Reading a nanobody interface with an ArsR family regulator

The target, an ArsR family transcriptional regulator from Acetobacteraceae, has this sequence: MSFADLLAEDRRLVILRALAEDHDFSLNDGTLKRVLAHFGHGVSRSMVRGDLQWLADQRLLRLERIGGGGGELWVATLTEDGADVARGRPHPGVARPAPG

The starting nanobody has this one: DVQLVESGGGLVQPGGSLRLSCAYSGSGASNLDFDWYRQAPGKERELVAGILRGPRRGADSTNYADSVKGRFTISRDSAKNTVYLQMNSLKPEDTAVYYCNAQPTRAYSDADYWGQGTQVTVSS

Predicted complex (target, then binder):
């Protein structure tokens, strides 16, 4: 497993946890980029969208793309499986929470 | 709309302290994340500190630029609708206009609100 793979796994966990803590279990890519930066992942919007697409492909979140002429907004909504993984269920490609 | 008003800037000697305030109000002000940015003359605006609204039962999450870690503290007083930046051990390189920035945490909002800025000058 490469260092890049470890970083991506950690970003994905941060995303799932942020969604699980949100009142509506739903956040957009701009907000998630900001959350990732707070947790040490200063990554581009494109990288955030790559993570969101990967998580959607794993059915850990649902992804809605909305927008008009000024730009696209990607809205992620946590699934039941995504919530389980955020709480610690093992999933290939998502980091495990620290033991506690 | 959310309105942001910064205050607390001024002139201070190196090693001194200042506390900046960002008072927030308006519709939609209940679910906000905040950042402090600064911009020195001739430089690009840079992130200084951020605070994410915590869960209802949990504490807010904070982060800091490496250049201010250990010296600056961001905090929120929701009862006063105010975010603070406590700046200790100030250095001349901290001289800048400091801006409060707020973003709603709602999924379908792309709004981004800025205050007008407050000048901080650290001079020997």
């Amino acid at each position: 497993m490469s260092f890049a793979d470890l970083l991506a796994e950690d970003r994905r966990l941060v995303i799932l946890r942020a969604l699980a803590e949100d009142h509506d279990f739903s956040l957009n890519d701009g907000t998630l980029k900001r959350v990732l930066a707070h947790f040490g992942h200063g990554v581009s919007r494109s990288m955030v969208r790559g993570d969101l697409q990967w998580l959607a492909d794993q059915r850990l979140l649902r992804l809605e793309r909305i927008g008009g002429g000024g730009g696209e907004l990607w809205v992620a909504t946590l699934t039941e499986d995504g919530a389980d993984v955020a709480r610690g269920r093992p999933h290939p490609g998502v980091a495990r929470p620290a033991p506690g | 709309d959310v309105q942001l008003v910064e205050s607390g800037g001024g002139l201070v000697q190196p090693g001194g302290s200042l506390r900046l305030s960002c008072a927030y109000s308006g519709s939609g002000a209940s679910n906000l994340d905040f950042d402090w940015y600064r911009q020195a003359p001739g430089k690009e605006r840079e992130l200084v500190a951020g605070i994410l609204r915590g869960p209802r039962r949990g504490a807010d999450s904070t982060n800091y630029a490496d250049s201010v870690k250990g010296r600056f503290t961001i905090s929120r007083d929701s009862a006063k609708n105010t975010v603070y930046l406590q700046m200790n051990s100030l250095k001349p390189e901290d001289t800048a206009v400091y801006y409060c920035n707020a973003q709603p945490t709602r999924a379908y909002s792309d709004a981004d609100y800025w205050g007008q800025g407050t000048q901080v000058t650290v001079s020997s």

The site combines a helical stretch of the target carrying R34, V35 and H38, a patch around E21 and H23, and strand residues including S26, N28, E64, I66 and V75. The nanobody meets the helix with all three CDR loops, the patch with CDR2 and the strands with CDR3. All structures and binding effects here come from computation, with nothing measured.

Numbering is sequential along each chain, with no antibody scheme. Each round changes the parent sequence, meaning the best design so far. Changed residues are always the nanobody's, and their partners are the target's.

1. We begin in CDR1 with D33->E. The aspartate lies against the target's R34 and forms a salt bridge with it. This change is predicted to weaken affinity, so the parent stays. The variant has no reliable pose. Since the charge is the same, the extra length may be the problem.

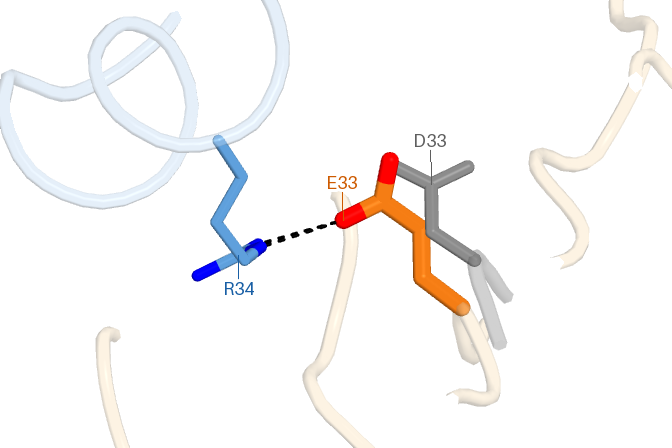
D33->E beside the target's R34, with the old side chain gray, the new one orange and target residues blue. Only one of the repeated predictions is pictured each time, with dashes for its possible hydrogen bonds; some don't hold up in repeat predictions, and the text doesn't count them.

2. Y108->I changes a CDR3 tyrosine that hydrogen-bonds to E64 and rests on I66 and V75. If tested, it should come out far behind the parent, which we keep. Its placement is uncertain, but isoleucine has neither the hydroxyl for E64 nor the broad ring that probably suits this hydrophobic surface.

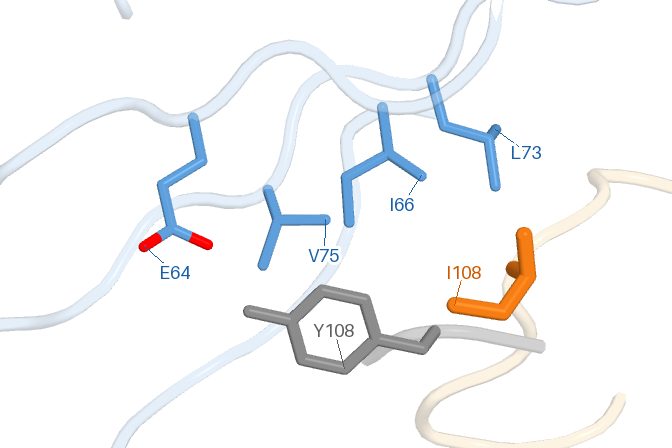
Y108->I with the target's E64, I66, L73 and V75.

3. L52->I and R57->S come together in CDR2. The leucine touches V35 and H38, while the arginine has no lasting partner. Judged against the parent, the pair improves predicted binding, and both are carried forward. I52 now touches H38 and F39, and S57 hydrogen-bonds to E21 through backbone and side chain. The nanobody's R56 and S61 gain backbone hydrogen bonds to E21 and H38. The loop seems to seat more closely, though we cannot divide the credit.

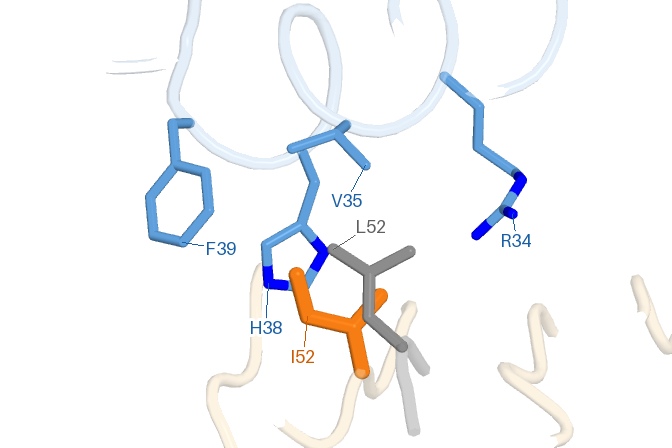
L52->I with the target's R34, V35, H38 and F39.

4. In CDR3 we have T105->S and S109->R. The threonine grazes D22, L27 and R34, and the serine makes a backbone hydrogen bond to N28. The computed result is far worse, and both are dropped. No dependable pose emerges. Arginine might crowd the backbone's approach to N28, but either change could be responsible.

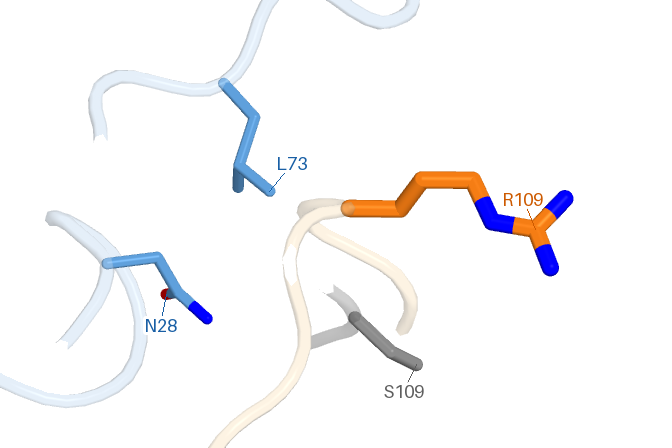
S109->R with the target's N28 and L73.

5. D33->T replaces the aspartate that pairs with R34. This change is expected to improve affinity, and it joins the parent. Threonine hydrogen-bonds to R34 through backbone and side chain. The nanobody's N101 also bonds to R34, Q103 switches from R34 to T31, and I52 trades F39 for V35. Apparently a short polar residue can serve here without a charge.

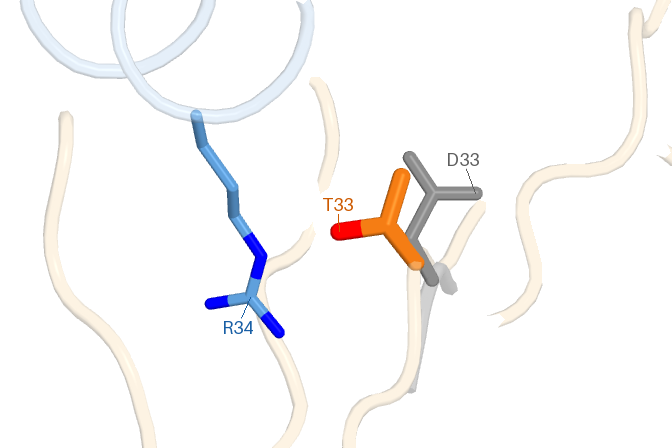
D33->T beside the target's R34.

6. G50->R in CDR2 comes with D110->E in CDR3. The glycine brushes H38, and the aspartate currently touches G30 and L73 and forms a salt bridge with R45. In a test, this pair should fall far behind, so the parent stands. It cannot be placed with confidence. Added bulk at either position could disturb the fit.

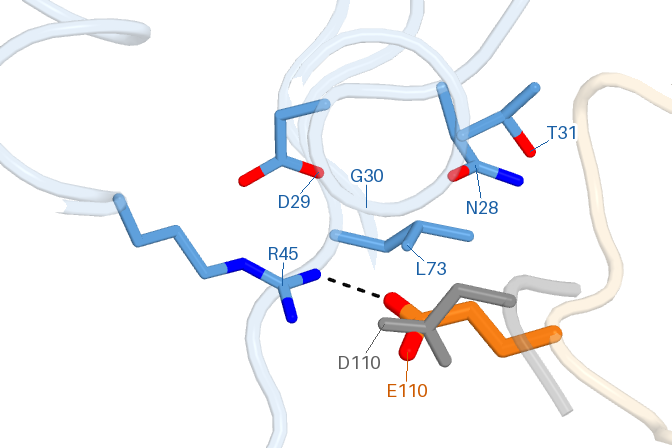
D110->E with target residues including G30, R45 and L73.

7. Next are D35->F in CDR1 and A107->L in CDR3. The aspartate forms a salt bridge with R34, while the alanine touches S26 and makes a backbone hydrogen bond to N28. Against the parent, modelled binding is greatly diminished, and neither is kept. The pose is unreliable; a lost charge pair and crowding at the strand are both plausible causes.

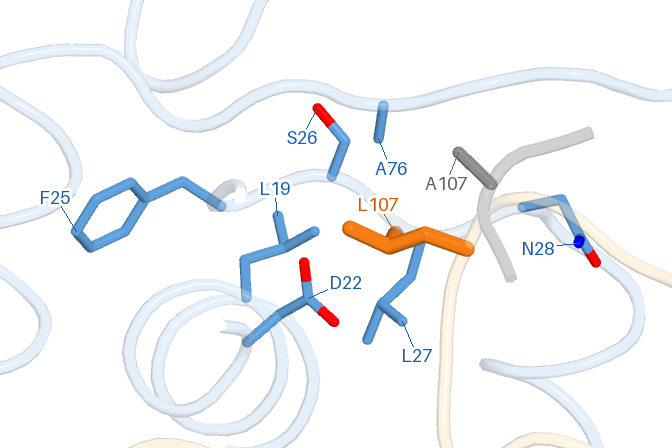
A107->L overlaid on the parent's pose, with target residues including S26, L27 and N28.

8. R56->I changes a CDR2 arginine that hydrogen-bonds to the backbone of A20, D22 and H23. It also makes a backbone hydrogen bond to E21 and lies against E21, H23 and F25. The prediction is far worse, and arginine stays. There is no trustworthy pose, but isoleucine lacks the reach and hydrogen-bond donors that this stretch of backbone seems to need.

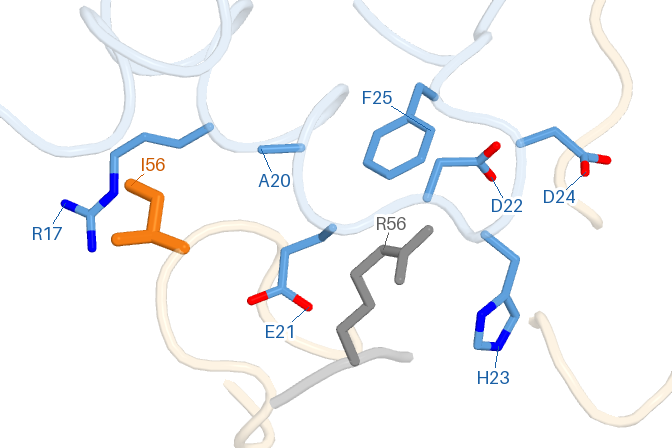
R56->I overlaid on the parent's pose, with target residues including A20, E21, D22, H23 and F25.

9. Q103->D changes a CDR3 glutamine that hydrogen-bonds to T31 and leans on R34. Predicted affinity weakens sharply, so we keep the parent. Aspartate retains both contacts, and the nanobody's D110 merely loses touch with G30, which hardly explains the drop. An acid placed near arginine is no guarantee of a gain.

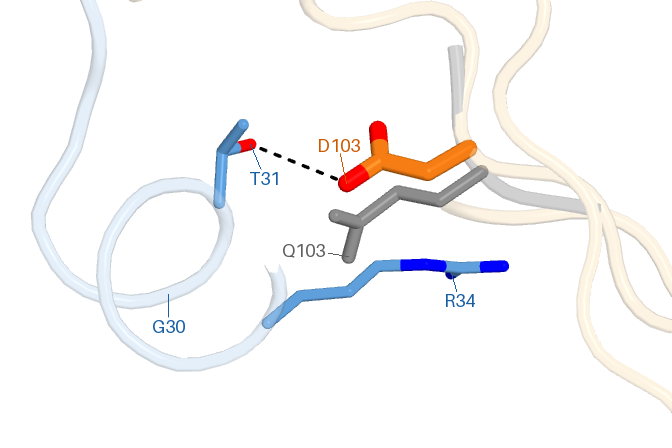
Q103->D with the target's G30, T31 and R34.

10. P104->S changes a CDR3 proline that only grazes T31. If tested, it should come out ahead, and it becomes the parent. Serine is just as peripheral. The nanobody's Q103 switches its hydrogen bond back to R34, while R106 and D110 lose contacts with N28 and G30. The contacts offer no clear explanation, though a small polar residue may favor a useful loop shape.

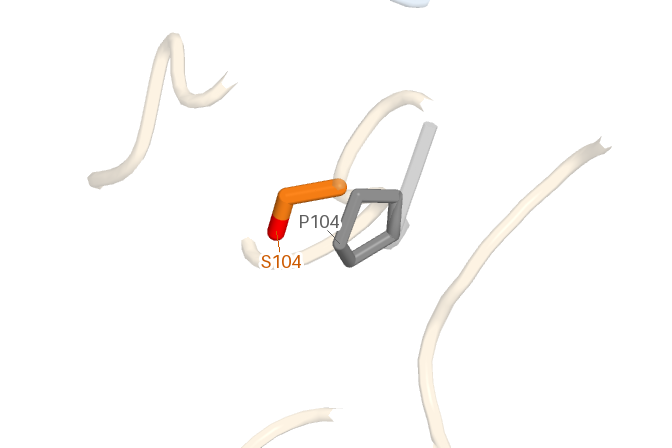
P104->S, with no target residue close enough to draw.

11. A102->N changes a CDR3 alanine with no regular target contact. Relative to the parent, computed binding is much diminished, and alanine stays. Asparagine finds no partner either, and the nanobody's T33 loses a hydrogen bond to R34. The larger side chain may be displacing its neighbors.

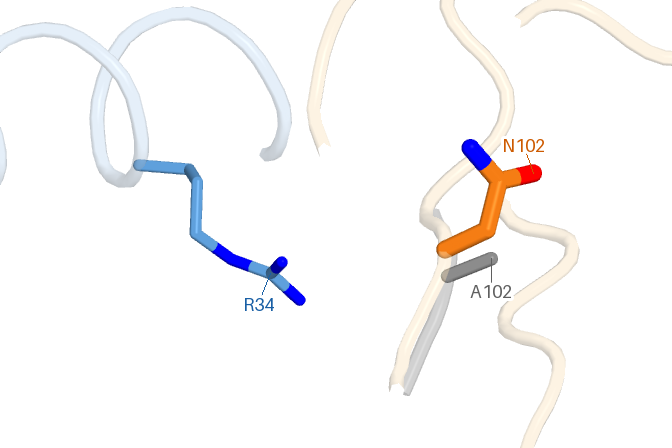
A102->N near the target's R34.

12. Back in CDR2, we have P55->M and S57->F. The proline touches E21 and H23, and the serine hydrogen-bonds to E21. The modelled result is worse, and both are discarded. Methionine keeps only E21, phenylalanine finds no stable partner, and the nanobody's R56 loses its bond to the H23 backbone. Together they seem to loosen the loop's hold.

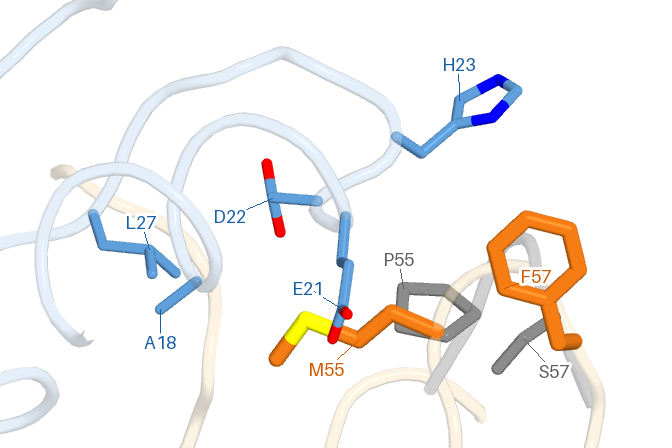
P55->M and S57->F with target residues including E21, D22 and H23.

13. F34->L in CDR1 accompanies R56->T. The nanobody's F34 skims the target's R34, while R56 binds along A20 to H23. We expect much weaker affinity, and the parent is unchanged. Neither new residue holds a contact, and S57 loses its bonds to E21. Given round 8, losing arginine could be enough, though the leucine may contribute.

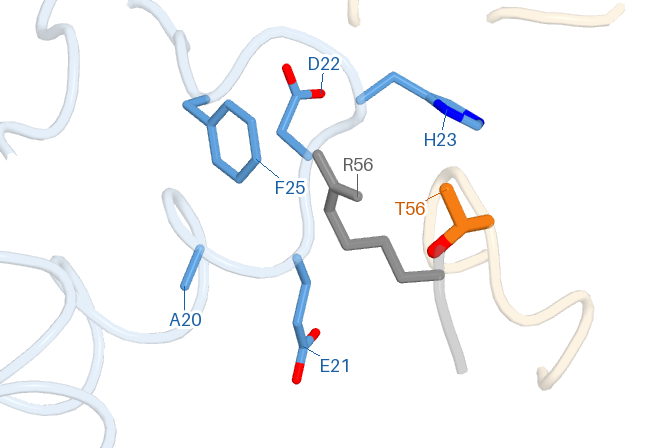
R56->T with the target's A20, E21, D22, H23 and F25.

14. I52->A shortens the CDR2 side chain resting on V35 and H38. Put to a test, it should trail the parent by a wide margin, so isoleucine stays. Alanine reaches neither residue consistently. This part of the helix probably needs more hydrophobic bulk to cover it.

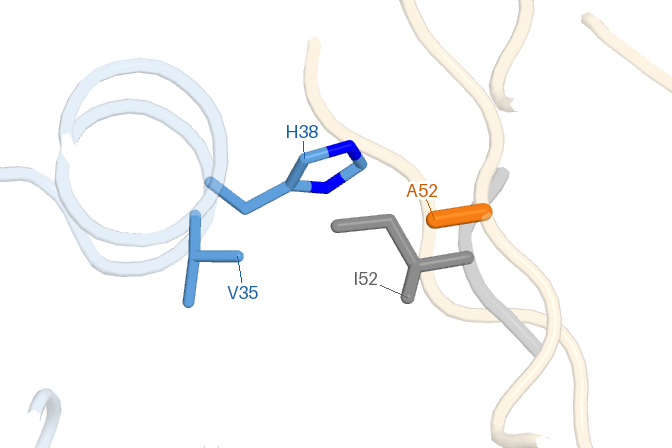
I52->A with the target's V35 and H38.

15. G50->P and R56->Y change the glycine at the edge of H38 and the arginine along A20 to H23. Compared with the parent, predicted binding falls steeply, and both are left behind. Proline still only brushes H38. Tyrosine touches E21 but makes none of arginine's hydrogen bonds, while P55 loses H23 and S57 loses E21. A ring seems a poor substitute, although proline may also distort the loop.

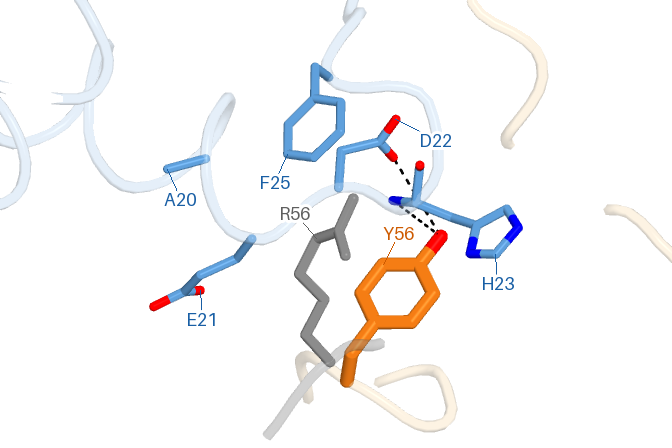
R56->Y with the target's A20, E21, D22, H23 and F25.

16. T33->D comes with G54->F in CDR2. The threonine hydrogen-bonds to R34, and the glycine has only a glancing contact with E21. The computed result is better, and both enter the parent. D33 restores its salt bridge with R34, and F54 lies across E21, V35 and F39. The nanobody's R56 gains a backbone-to-backbone bond with E21, though D35 and N101 lose their bonds to R34, and N63 its bond to H38. Since threonine beat aspartate in round 5, the ring's new packing is the likelier benefit, but it is not tested alone.

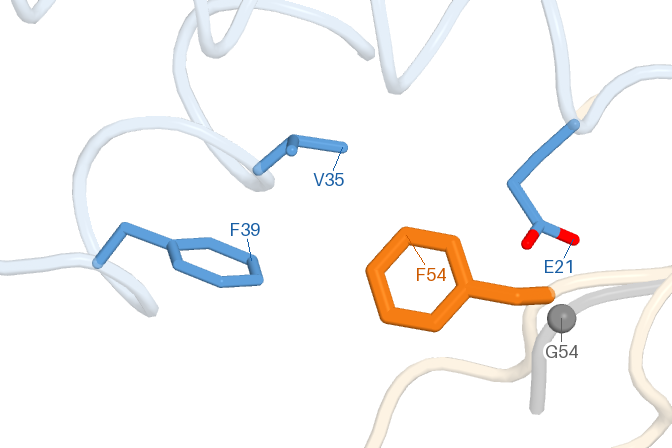
G54->F with the target's E21, V35 and F39.

17. S104->A removes the hydroxyl from a CDR3 serine on the fringe of T31 and R34. Affinity is predicted to weaken greatly, and serine stays. Alanine is equally peripheral. Elsewhere, the nanobody's S57 loses a bond to E21 and I52 loses R34, while N63 and D110 gain contacts. These shifts give no clear cause, but with round 10 they suggest that the hydroxyl matters, perhaps within the loop.

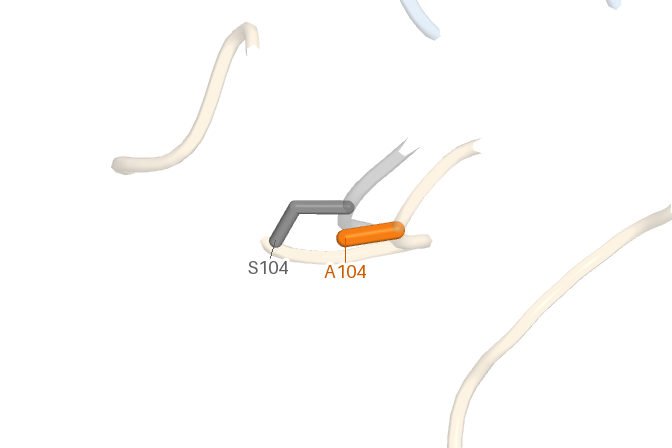
S104->A, with no target residue near enough to show.

The best design overall comes from round 16. It carries L52->I, G54->F, R57->S and P104->S, has a confidently modelled interface, and is predicted to bind far better than the start.

Its sequence is: DVQLVESGGGLVQPGGSLRLSCAYSGSGASNLDFDWYRQAPGKERELVAGIIRFPRSGADSTNYADSVKGRFTISRDSAKNTVYLQMNSLKPEDTAVYYCNAQSTRAYSDADYWGQGTQVTVSS

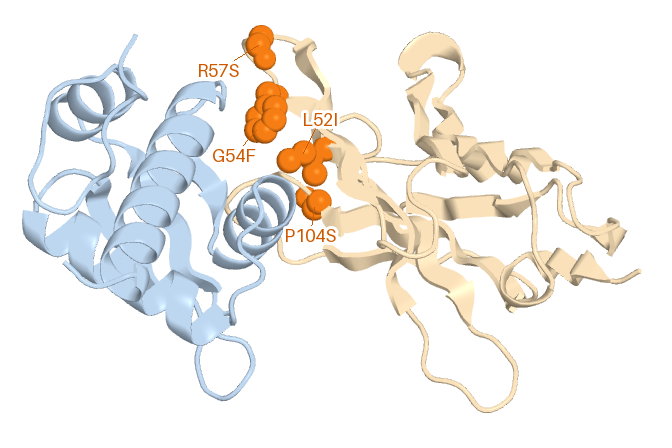
The final complex, with the target pale blue, the nanobody pale orange and side chains that differ from the start as orange spheres.

So what does this target want? In CDR2, the predictions favor arginine at 56 for the target's A20 to H23 backbone, flanked by P55 and a small hydrogen-bonding residue at 57 for E21. They favor hydrophobic bulk at 52, and probably an aromatic ring at 54, over the target's V35, H38 and F39. Facing the target's R34, they favor a short polar residue at 33, aspartate or threonine, and glutamine at 103. Further along CDR3, they favor serine at 104 and tyrosine at 108 for the target's E64, I66 and V75, with A107 and S109 keeping the backbone close to its N28.

The predictions argue against replacing R56 or Y108, shrinking 52, lengthening the acid at 33, putting asparagine at 102 or aspartate at 103, and removing the hydroxyl at 104. Larger residues at 50, 107, 109 and 110 also fare poorly, but only in paired changes, so that warning is less certain.